Side-chain changes in a minibinder against a CheC-like protein

The surface covered by the binder lay mostly on helices of the target, a CheC-like domain-containing protein from Lachnospiraceae. A helix near the amino terminus offered charged and polar groups interspersed with isoleucines. It was flanked by a loop running into a strand and by the serine-rich end of another helix, with the carboxyl terminus nearby.

Target sequence: MENITKEQADIIGEVANICTGTAATALSMIINRSTNITTPLVEVLDKEDTLESDNHILVKVPYTSGLDGTNLMVLDVQDALVIASLMMGGDGRNLSNLQLDDLTLSAIAEAMNQMCGSIATSMASLLSRPTDIGFPLINSKNRKTFEIPDELCNGTDIVKVTFRLTVEDLIDSELIQLYPISIVKQILKQEDI

Starting sequence of the 63-residue minibinder: QYDEADRQYLVGYVDGELAVLHQAPSPRGAQIYERYERKQYGDAFSMRRVPKAEFERMERAMQ

Folding the sequences together gives this model.
């Protein structure tokens, strides 16, 4: 098994930092709320426990050019529901009557799609080549739309990058990016990285 | 597995005006960030590394 070194993980952490920063700007624009991303925590793991949590949604980030494969984003269900509320013209508050269903998941997917557009643009600049991401798919407790990539479940190294995500007084939580080793290796091949 | 001692505190300027405060996880990360910004701004972008305490003072002043 190849091991990801600390220096390699920190490179991936900075790539994630730049991409997630531009994604936060895209999110801010679509929900019309001030949004901030703060300093990433970078870890190398061989297993991620949040993949099995009922309290998170998993967002597939499927590269269609520039990179081959998928990374995941992980977001708390409560944060996703705030975003869904805001997308639907709500105020992001009093979520007790709101749940993950076809309507809210569709709103969340559109917000994630806008973020992915910005991620692809930043990644293209970082890799100095055209990079595209397809429409993101979402897994929740009761709705599985994609199979989790084997590389995130089979004991190979993963880079986990955890950000503090704030949206005014509505969200103060974590946004997690998970990079399987195949994506890590592709990024590290770039000569000017 | 993350080493806080390697974290870089960066102050970026566009045409001499303060434009960004950025933390990179390592010196290599700081190089990646600087190149990324120079693709957008060219020679108008400049950057310096500062001590953590100075970065935090600047961060507070911007709030």
């Amino acid at each position: 098994m190849e091991n990801i070194t600390k220096e390699q993980a920190d490179i991936i952490g900075e790539v994630a930092n730049i991409c997630t920063g531009t994604a936060a700007t895209a999110l801010s624009m679509i929900i019309n709320r001030s949004t901030n991303i703060t300093t990433p925590l970078v870890e190398v793991l061989d297993k991620e426990d949040t993949l099995e949590s009922d309290n998170h949604i998993l967002v597939k980030v499927p590269y269609t050019s520039g990179l081959d494969g998928t990374n995941l984003m992980v977001l708390d269900v409560q944060d996703a529901l705030v975003i869904a509320s805001l997308m639907m013209g709500g105020d992001g508050r009093n979520l007790s009557n709101l749940q993950l269903d076809d309507l809210t998941l569709s709103a969340i997917a559109e917000a994630m799609n806008q973020m992915c557009g910005s991620i692809a643009t930043s990644m293209a600049s970082l890799l100095s080549r055209p990079t595209d991401i397809g429409f993101p798919l979402i897994n929740s407790k009761n709705r599985k739309t994609f199979e989790i990539p084997d590389e995130l479940c089979n004991g190979t190294d993963i880079v986990k990058v955890t950000f503090r995500l704030t949206v005014e007084d509505l969200i103060d939580s974590e946004l997690i990016q998970l990079y399987p080793i195949s994506i890590v290796k592709q990024i590290l091949k770039q000569e000017d990285i | 597995q993350y080493d806080e001692a390697d974290r870089q505190y960066l102050v970026g300027y566009v045409d001499g005006e303060l434009a960004v405060l950025h933390q990179a996880p390592s010196p290599r990360g700081a190089q990646i960030y600087e190149r990324y910004e120079r693709k957008q701004y060219g020679d108008a972008f400049s950057m310096r590394r500062v001590p953590k305490a100075e970065f935090e003072r600047m961060e507070r002043a911007m709030q």

Nothing was measured in a laboratory, and every structure and outcome here is a computational prediction. Each step mutated the best binder so far, called the parent, and was compared with it. Mutations were carried forward only where stated.

The first step combined p.Arg7Lys in a loop, p.Gln23Tyr in the second strand and p.Arg28Trp in the second helix, and ranked far worse than the starting design. In the parent, Arg7 hydrogen-bonded to the target's Pro40 backbone, Gln23 met target Asn17 and Thr39, and Arg28 lay against target Ile11 and Ile193. The variant could not be placed reliably, and the three effects could not be separated.

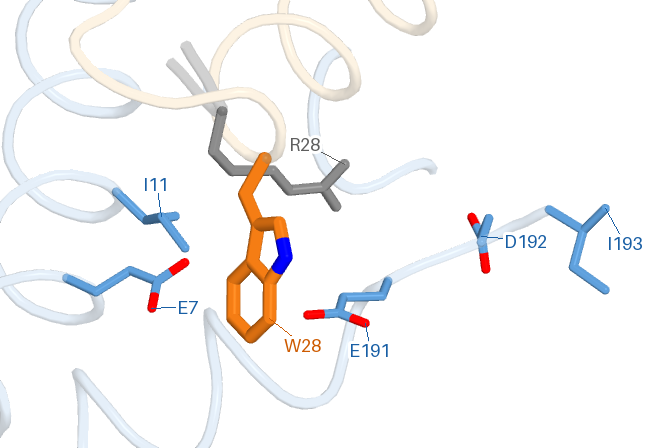
The p.Arg28Trp site near target Glu7, Ile11 and Ile193, with the old side chain gray, the new one orange and target residues blue. The close-ups each come from a single predicted structure, whose polar contacts are dashed; some don't hold up in repeat predictions, and the text doesn't count them.

With p.Lys39Trp, in the second helix, the binder was predicted to bind much more weakly. The lysine had donated hydrogen bonds to target Ser128 and the backbone of Ser125. A rigid indole probably could not replace a flexible amine at this polar helix end, although no dependable model of the complex emerged.

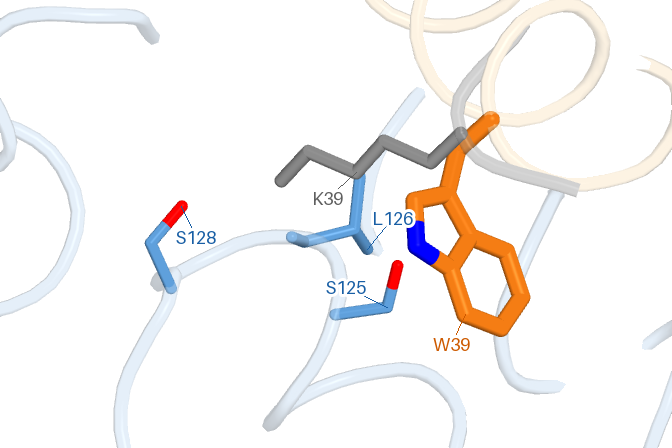
The p.Lys39Trp variant laid onto the parent's pose, beside target Ser125, Leu126 and Ser128.

In the third helix, p.Glu54Thr left the ranking essentially unchanged. Neither side chain held a lasting contact with the target, which probably explains why the charge was dispensable.

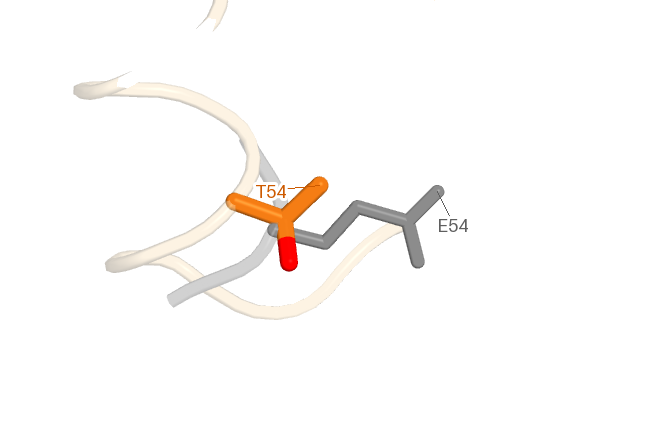
The p.Glu54Thr site, with no target residue close enough to be drawn.

The loop mutation p.Arg7Leu came out far behind the parent. Arginine's hydrogen bond to the target's Pro40 backbone gave way to a glancing contact with Thr39. Leucine is shorter and has no side-chain donor, suggesting that reach and hydrogen bonding mattered here.

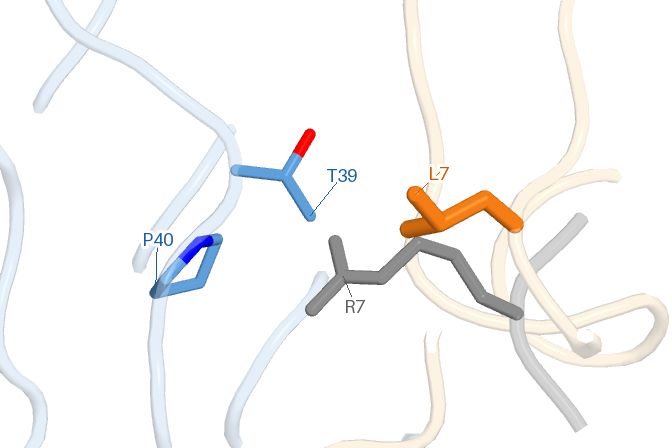
The p.Arg7Leu site beside target Thr39 and Pro40.

A charge reversal in the second helix, p.Arg35Asp, ranked about level with the parent. The arginine had no stable partner on the target, and the aspartate only grazed target Asp192, consistent with a tolerant position at the rim.

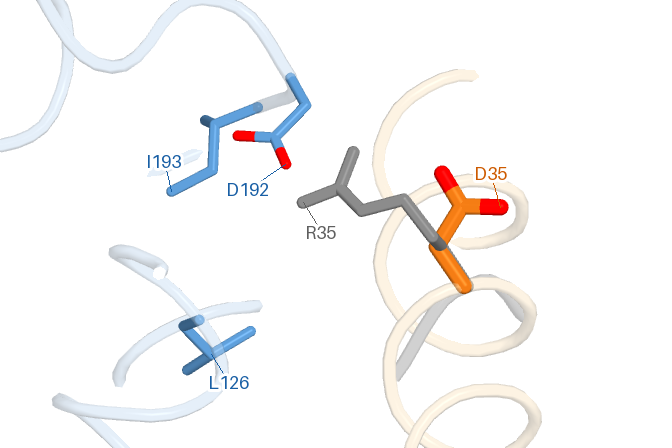
The p.Arg35Asp site with target Leu126, Asp192 and Ile193.

The next step joined p.Tyr2Glu in the first helix with p.Arg7Lys and p.Gln23Tyr, and ranked worse. Binder position 2 lost its packing against target Leu41 and Val42, and Lys7 did not reproduce arginine's hydrogen bond despite sharing its charge. Binder Tyr23 kept the backbone bond to target Asn17 but leaned on Pro40 instead of Thr39. The salt bridge from binder Asp6 to target Lys6 also disappeared, and any of these changes could have contributed.

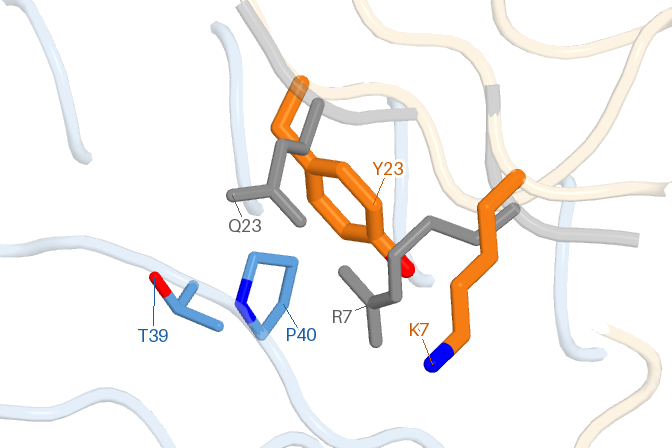
The p.Gln23Tyr and p.Arg7Lys sites near target Thr39 and Pro40.

Predicted binding was far weaker with p.Arg28Leu. The leucine still rested on target Ile11 and now met Glu7, but no longer touched Ile193. A hydrophobic side chain was thus not enough, perhaps because arginine's length let it span the gap between the target's helix and its carboxyl terminus.

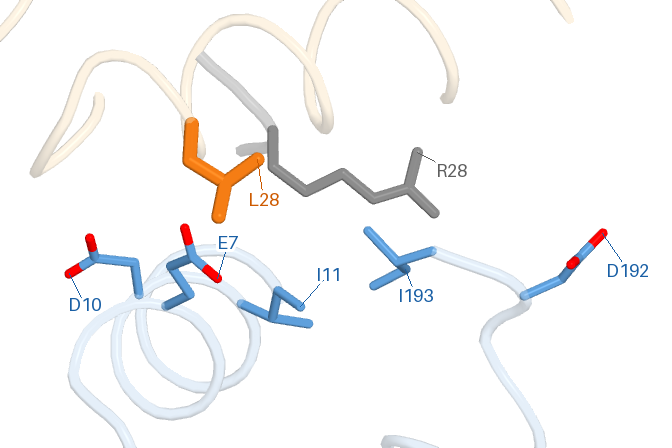
The p.Arg28Leu site among target Glu7, Ile11 and Ile193.

Together, p.Gln1Val at the amino terminus, p.Asp3Trp in the first helix and p.Arg28Trp fell far behind in the prediction. The parent's Gln1 had no persistent contact, whereas its Asp3 lay against target Lys6 and its Arg28 against two target isoleucines. Bulky rings may have crowded these sites, but the modelled complex was too uncertain to show it.

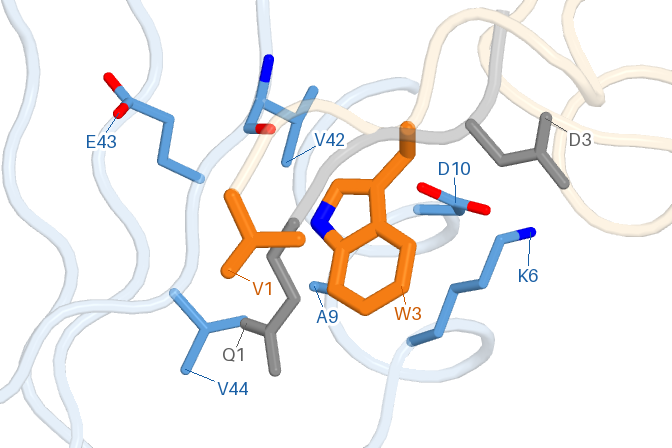
The p.Asp3Trp and p.Gln1Val sites near target Lys6, Asp10 and Val42.

The mutation p.Lys39Tyr ranked far worse and yielded no trustworthy placement on the target. Tyrosine can donate a hydrogen bond, yet apparently could not stand in for lysine at target Ser125 and Ser128. As with tryptophan, either the ring's bulk or the lost charge could have been responsible.

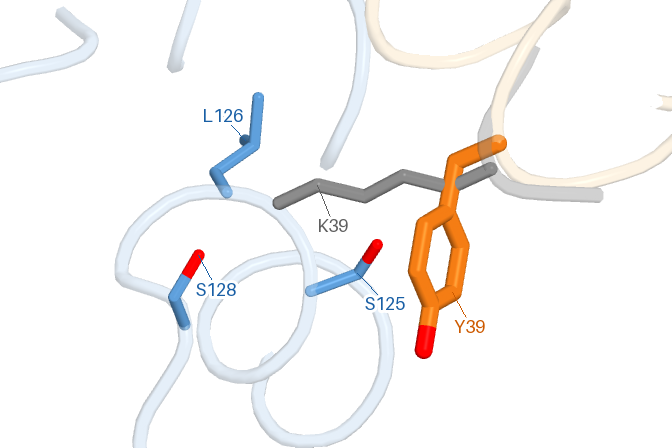
The p.Lys39Tyr variant laid onto the parent's pose, beside target Ser125, Leu126 and Ser128.

A step combining p.Tyr2Arg with p.Glu17Arg and p.Gln23Val, both in the second strand, was predicted to bind more tightly, and all three mutations passed into the new parent. Neither new arginine made a lasting contact, so tyrosine's packing on the target strand proved dispensable in this combination. Binder Val23 kept the backbone hydrogen bond to target Asn17 and the packing on Thr39, and added a backbone bond to Thr39. Elsewhere, binder Lys39 gained a salt bridge to target Asp192 and a bond to the Leu126 backbone. Valine's β-branched side chain favors extended conformations and may have steadied the strand, but its contribution was not isolated.

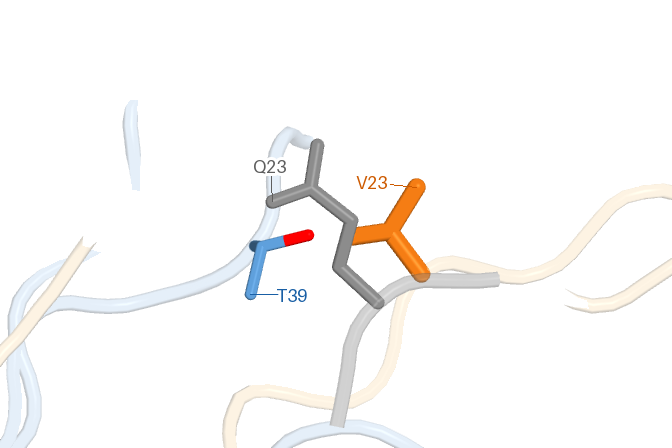
The p.Gln23Val site beside target Thr39.

Against this parent, p.Arg7Leu with the second-strand mutations p.His22Met and p.Ala24Ser came out behind. Binder Leu7 lost the packing that arginine now made on target Thr39, and Met22 merely rested against target Asn17, where histidine had hydrogen-bonded to both Glu14 and Asn17. Binder Ser24 formed its own bond to target Glu14, which apparently did not compensate. Since p.Arg7Leu had already ranked poorly alone, the other two mutations could not be judged individually.

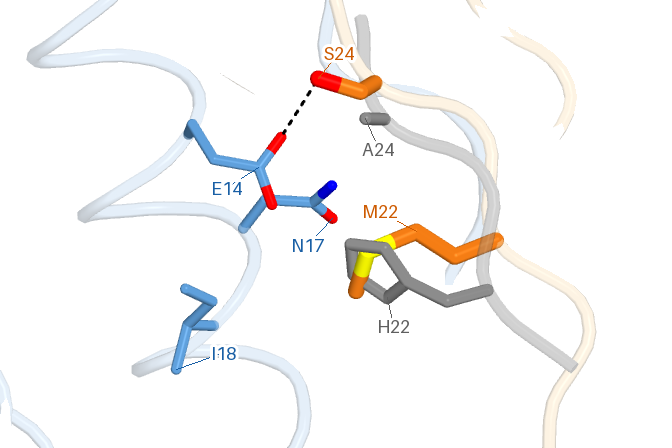
The p.His22Met and p.Ala24Ser sites with target Glu14, Asn17 and Ile18.

In the second helix, p.Tyr33Phe made no appreciable difference to predicted binding, and the parent was retained. Both rings lay against target Ile18, which suggests that the hydroxyl contributed little.

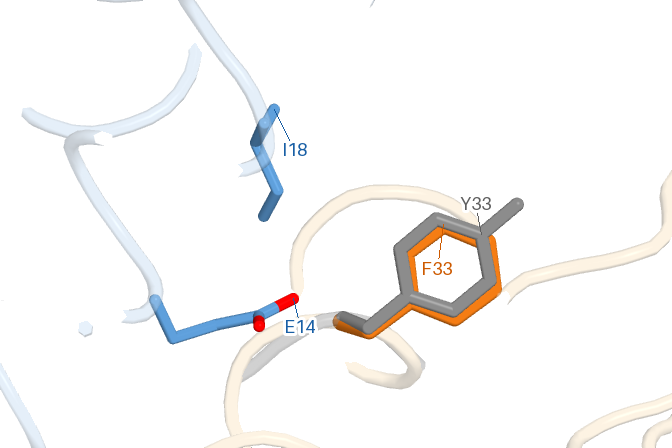
The p.Tyr33Phe site near target Glu14 and Ile18.

The loop mutations p.Arg7Val and p.Ser26Leu, made together with p.Arg28Lys, ranked far worse. In the parent, Arg7 touched target Thr39, Ser26 touched target Asp10, and Arg28 lay on target Ile11 while bonding to the Ile193 backbone. No reliable arrangement was obtained for the variant. The result agreed with earlier replacements of either arginine, without singling out a cause.

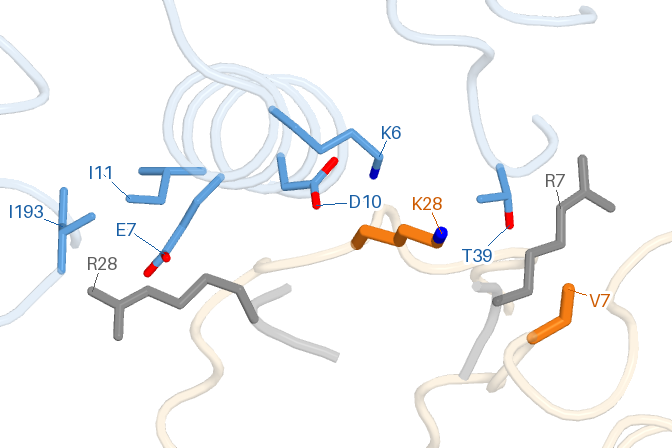
The p.Arg28Lys and p.Arg7Val sites, laid onto the parent's pose, near target Ile11, Thr39 and Ile193.

With p.Val23His, the design came out far behind. The histidine still lay against target Thr39 and hydrogen-bonded to it, but valine's backbone bonds to target Asn17 and Thr39 were gone. Main-chain geometry therefore seemed to matter more at this position than a polar side chain.

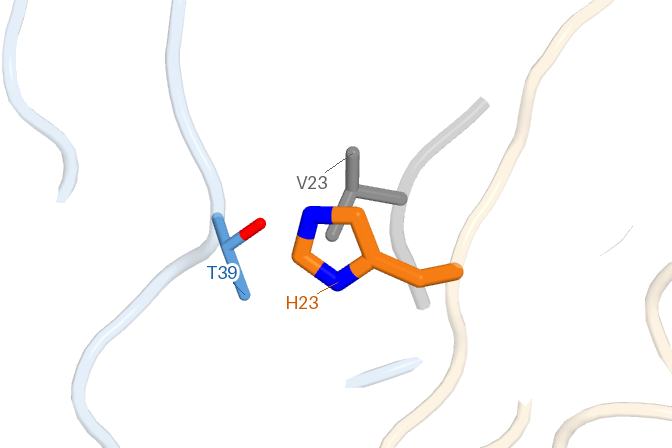
The p.Val23His site beside target Thr39.

The neighboring mutation p.Ala24Lys gave much weaker predicted binding. Alanine had only brushed target Glu14, Asn17 and Thr39, whereas lysine formed a salt bridge with Glu14. However, binder His22 lost its bond to that glutamate, and binder Val23 lost its backbone bond to target Asn17. The long side chain probably disturbed a closely fitted strand, costing more than the new ion pair returned.

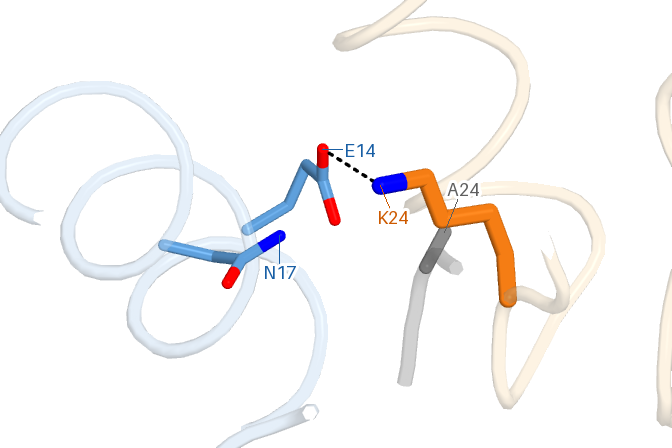
The p.Ala24Lys site with target Glu14 and Asn17.

In the loop following that strand, p.Ser26Lys ranked worse. The lysine preserved serine's contact with target Asp10 but brought a positive charge close to target Lys6, whose salt bridge with binder Asp6 was lost. Repulsion within this patch of mixed charge is a plausible explanation.

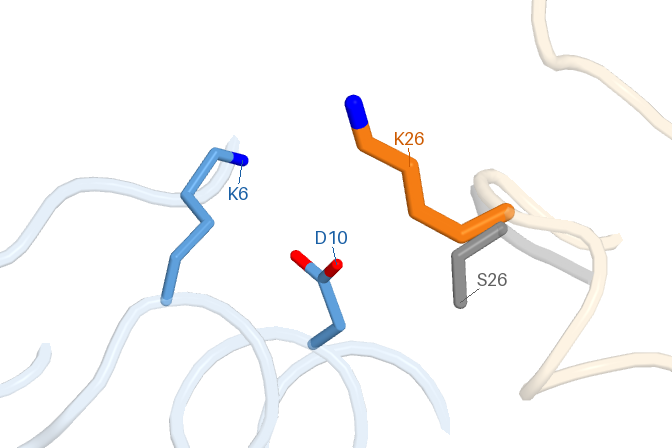
The p.Ser26Lys site near target Lys6 and Asp10.

The second-helix mutation p.Ile32Met fell far behind the parent. Methionine kept the contacts with target Ile11 and Glu14 but exchanged Ile193 for Glu191, and binder Lys39 lost its salt bridge to target Asp192. The branched isoleucine may have seated the target's tail better, although these modest shifts do not fully explain so large an effect.

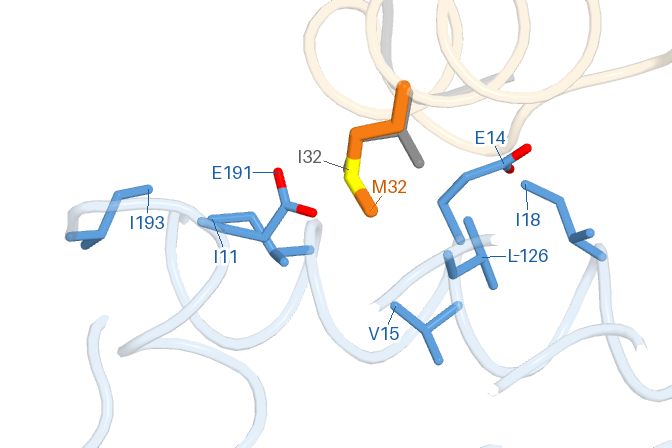
The p.Ile32Met site among target Ile11, Glu14, Glu191 and Ile193.

The loop mutation p.Pro25Ile came out ahead in the prediction and was carried forward. Proline had rested on target Glu14 and Thr39, while isoleucine spread across Asp10, Gly13, Glu14 and Pro40 and made a backbone hydrogen bond to Glu14. Binder Arg7 also bonded to the target's Pro40 backbone, although binder Ser26 lost contact with target Asp10. The gain plausibly came both from covering the space over the glycine and from supplying a backbone NH, which proline lacks.

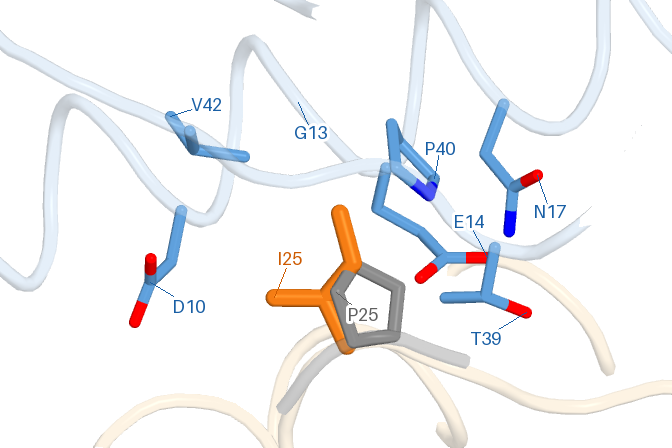
The p.Pro25Ile site with target Asp10, Gly13, Glu14 and Pro40.

The best design overall thus carried p.Tyr2Arg, p.Glu17Arg, p.Gln23Val and p.Pro25Ile. It ranked far better than the starting design, and its interface was predicted with confidence.

Final sequence: QRDEADRQYLVGYVDGRLAVLHVAISPRGAQIYERYERKQYGDAFSMRRVPKAEFERMERAMQ

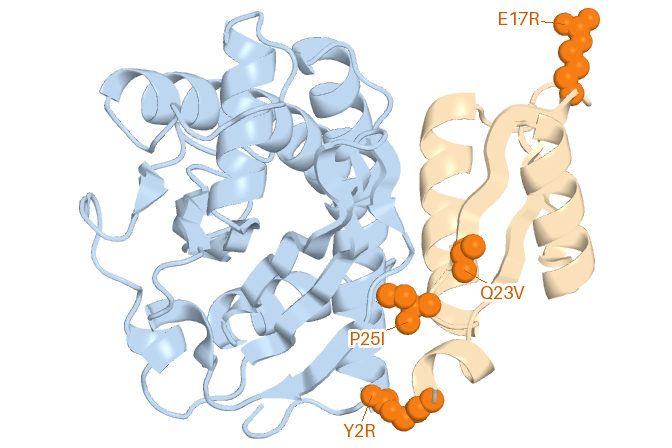
The whole final complex, with the target pale blue, the binder pale orange and side chains that differ from the start shown as orange spheres.

Against this target, the predictions favored a binder whose second strand and following loop lay close to target Glu14, Asn17 and Thr39. In the binder, that meant a hydrogen-bonding histidine at 22, a residue such as valine that preserved the backbone bonds at 23, a small side chain at 24, and isoleucine with its free backbone NH at 25. Along the second helix, the favored design covered target Ile11 and Ile18 with a branched Ile32, an aromatic ring at 33 and Tyr36, which also reached target Ser122, Ser125 and Leu126 but was never varied. Long, basic side chains that bonded to the target backbone were preferred around this core, namely the binder's Arg7, Arg28 and Lys39.

The predictions disfavored shortening either of those arginines, placing aromatic rings at binder position 39, and introducing histidine at 23 or methionine at 32. They also disfavored lysine at 24 or 26, despite the acidic target residues nearby. Binder positions 35 and 54 and the hydroxyl of Tyr33 tolerated the changes tried, whereas a new salt bridge was no advantage where it came at the expense of the strand's hydrogen bonds.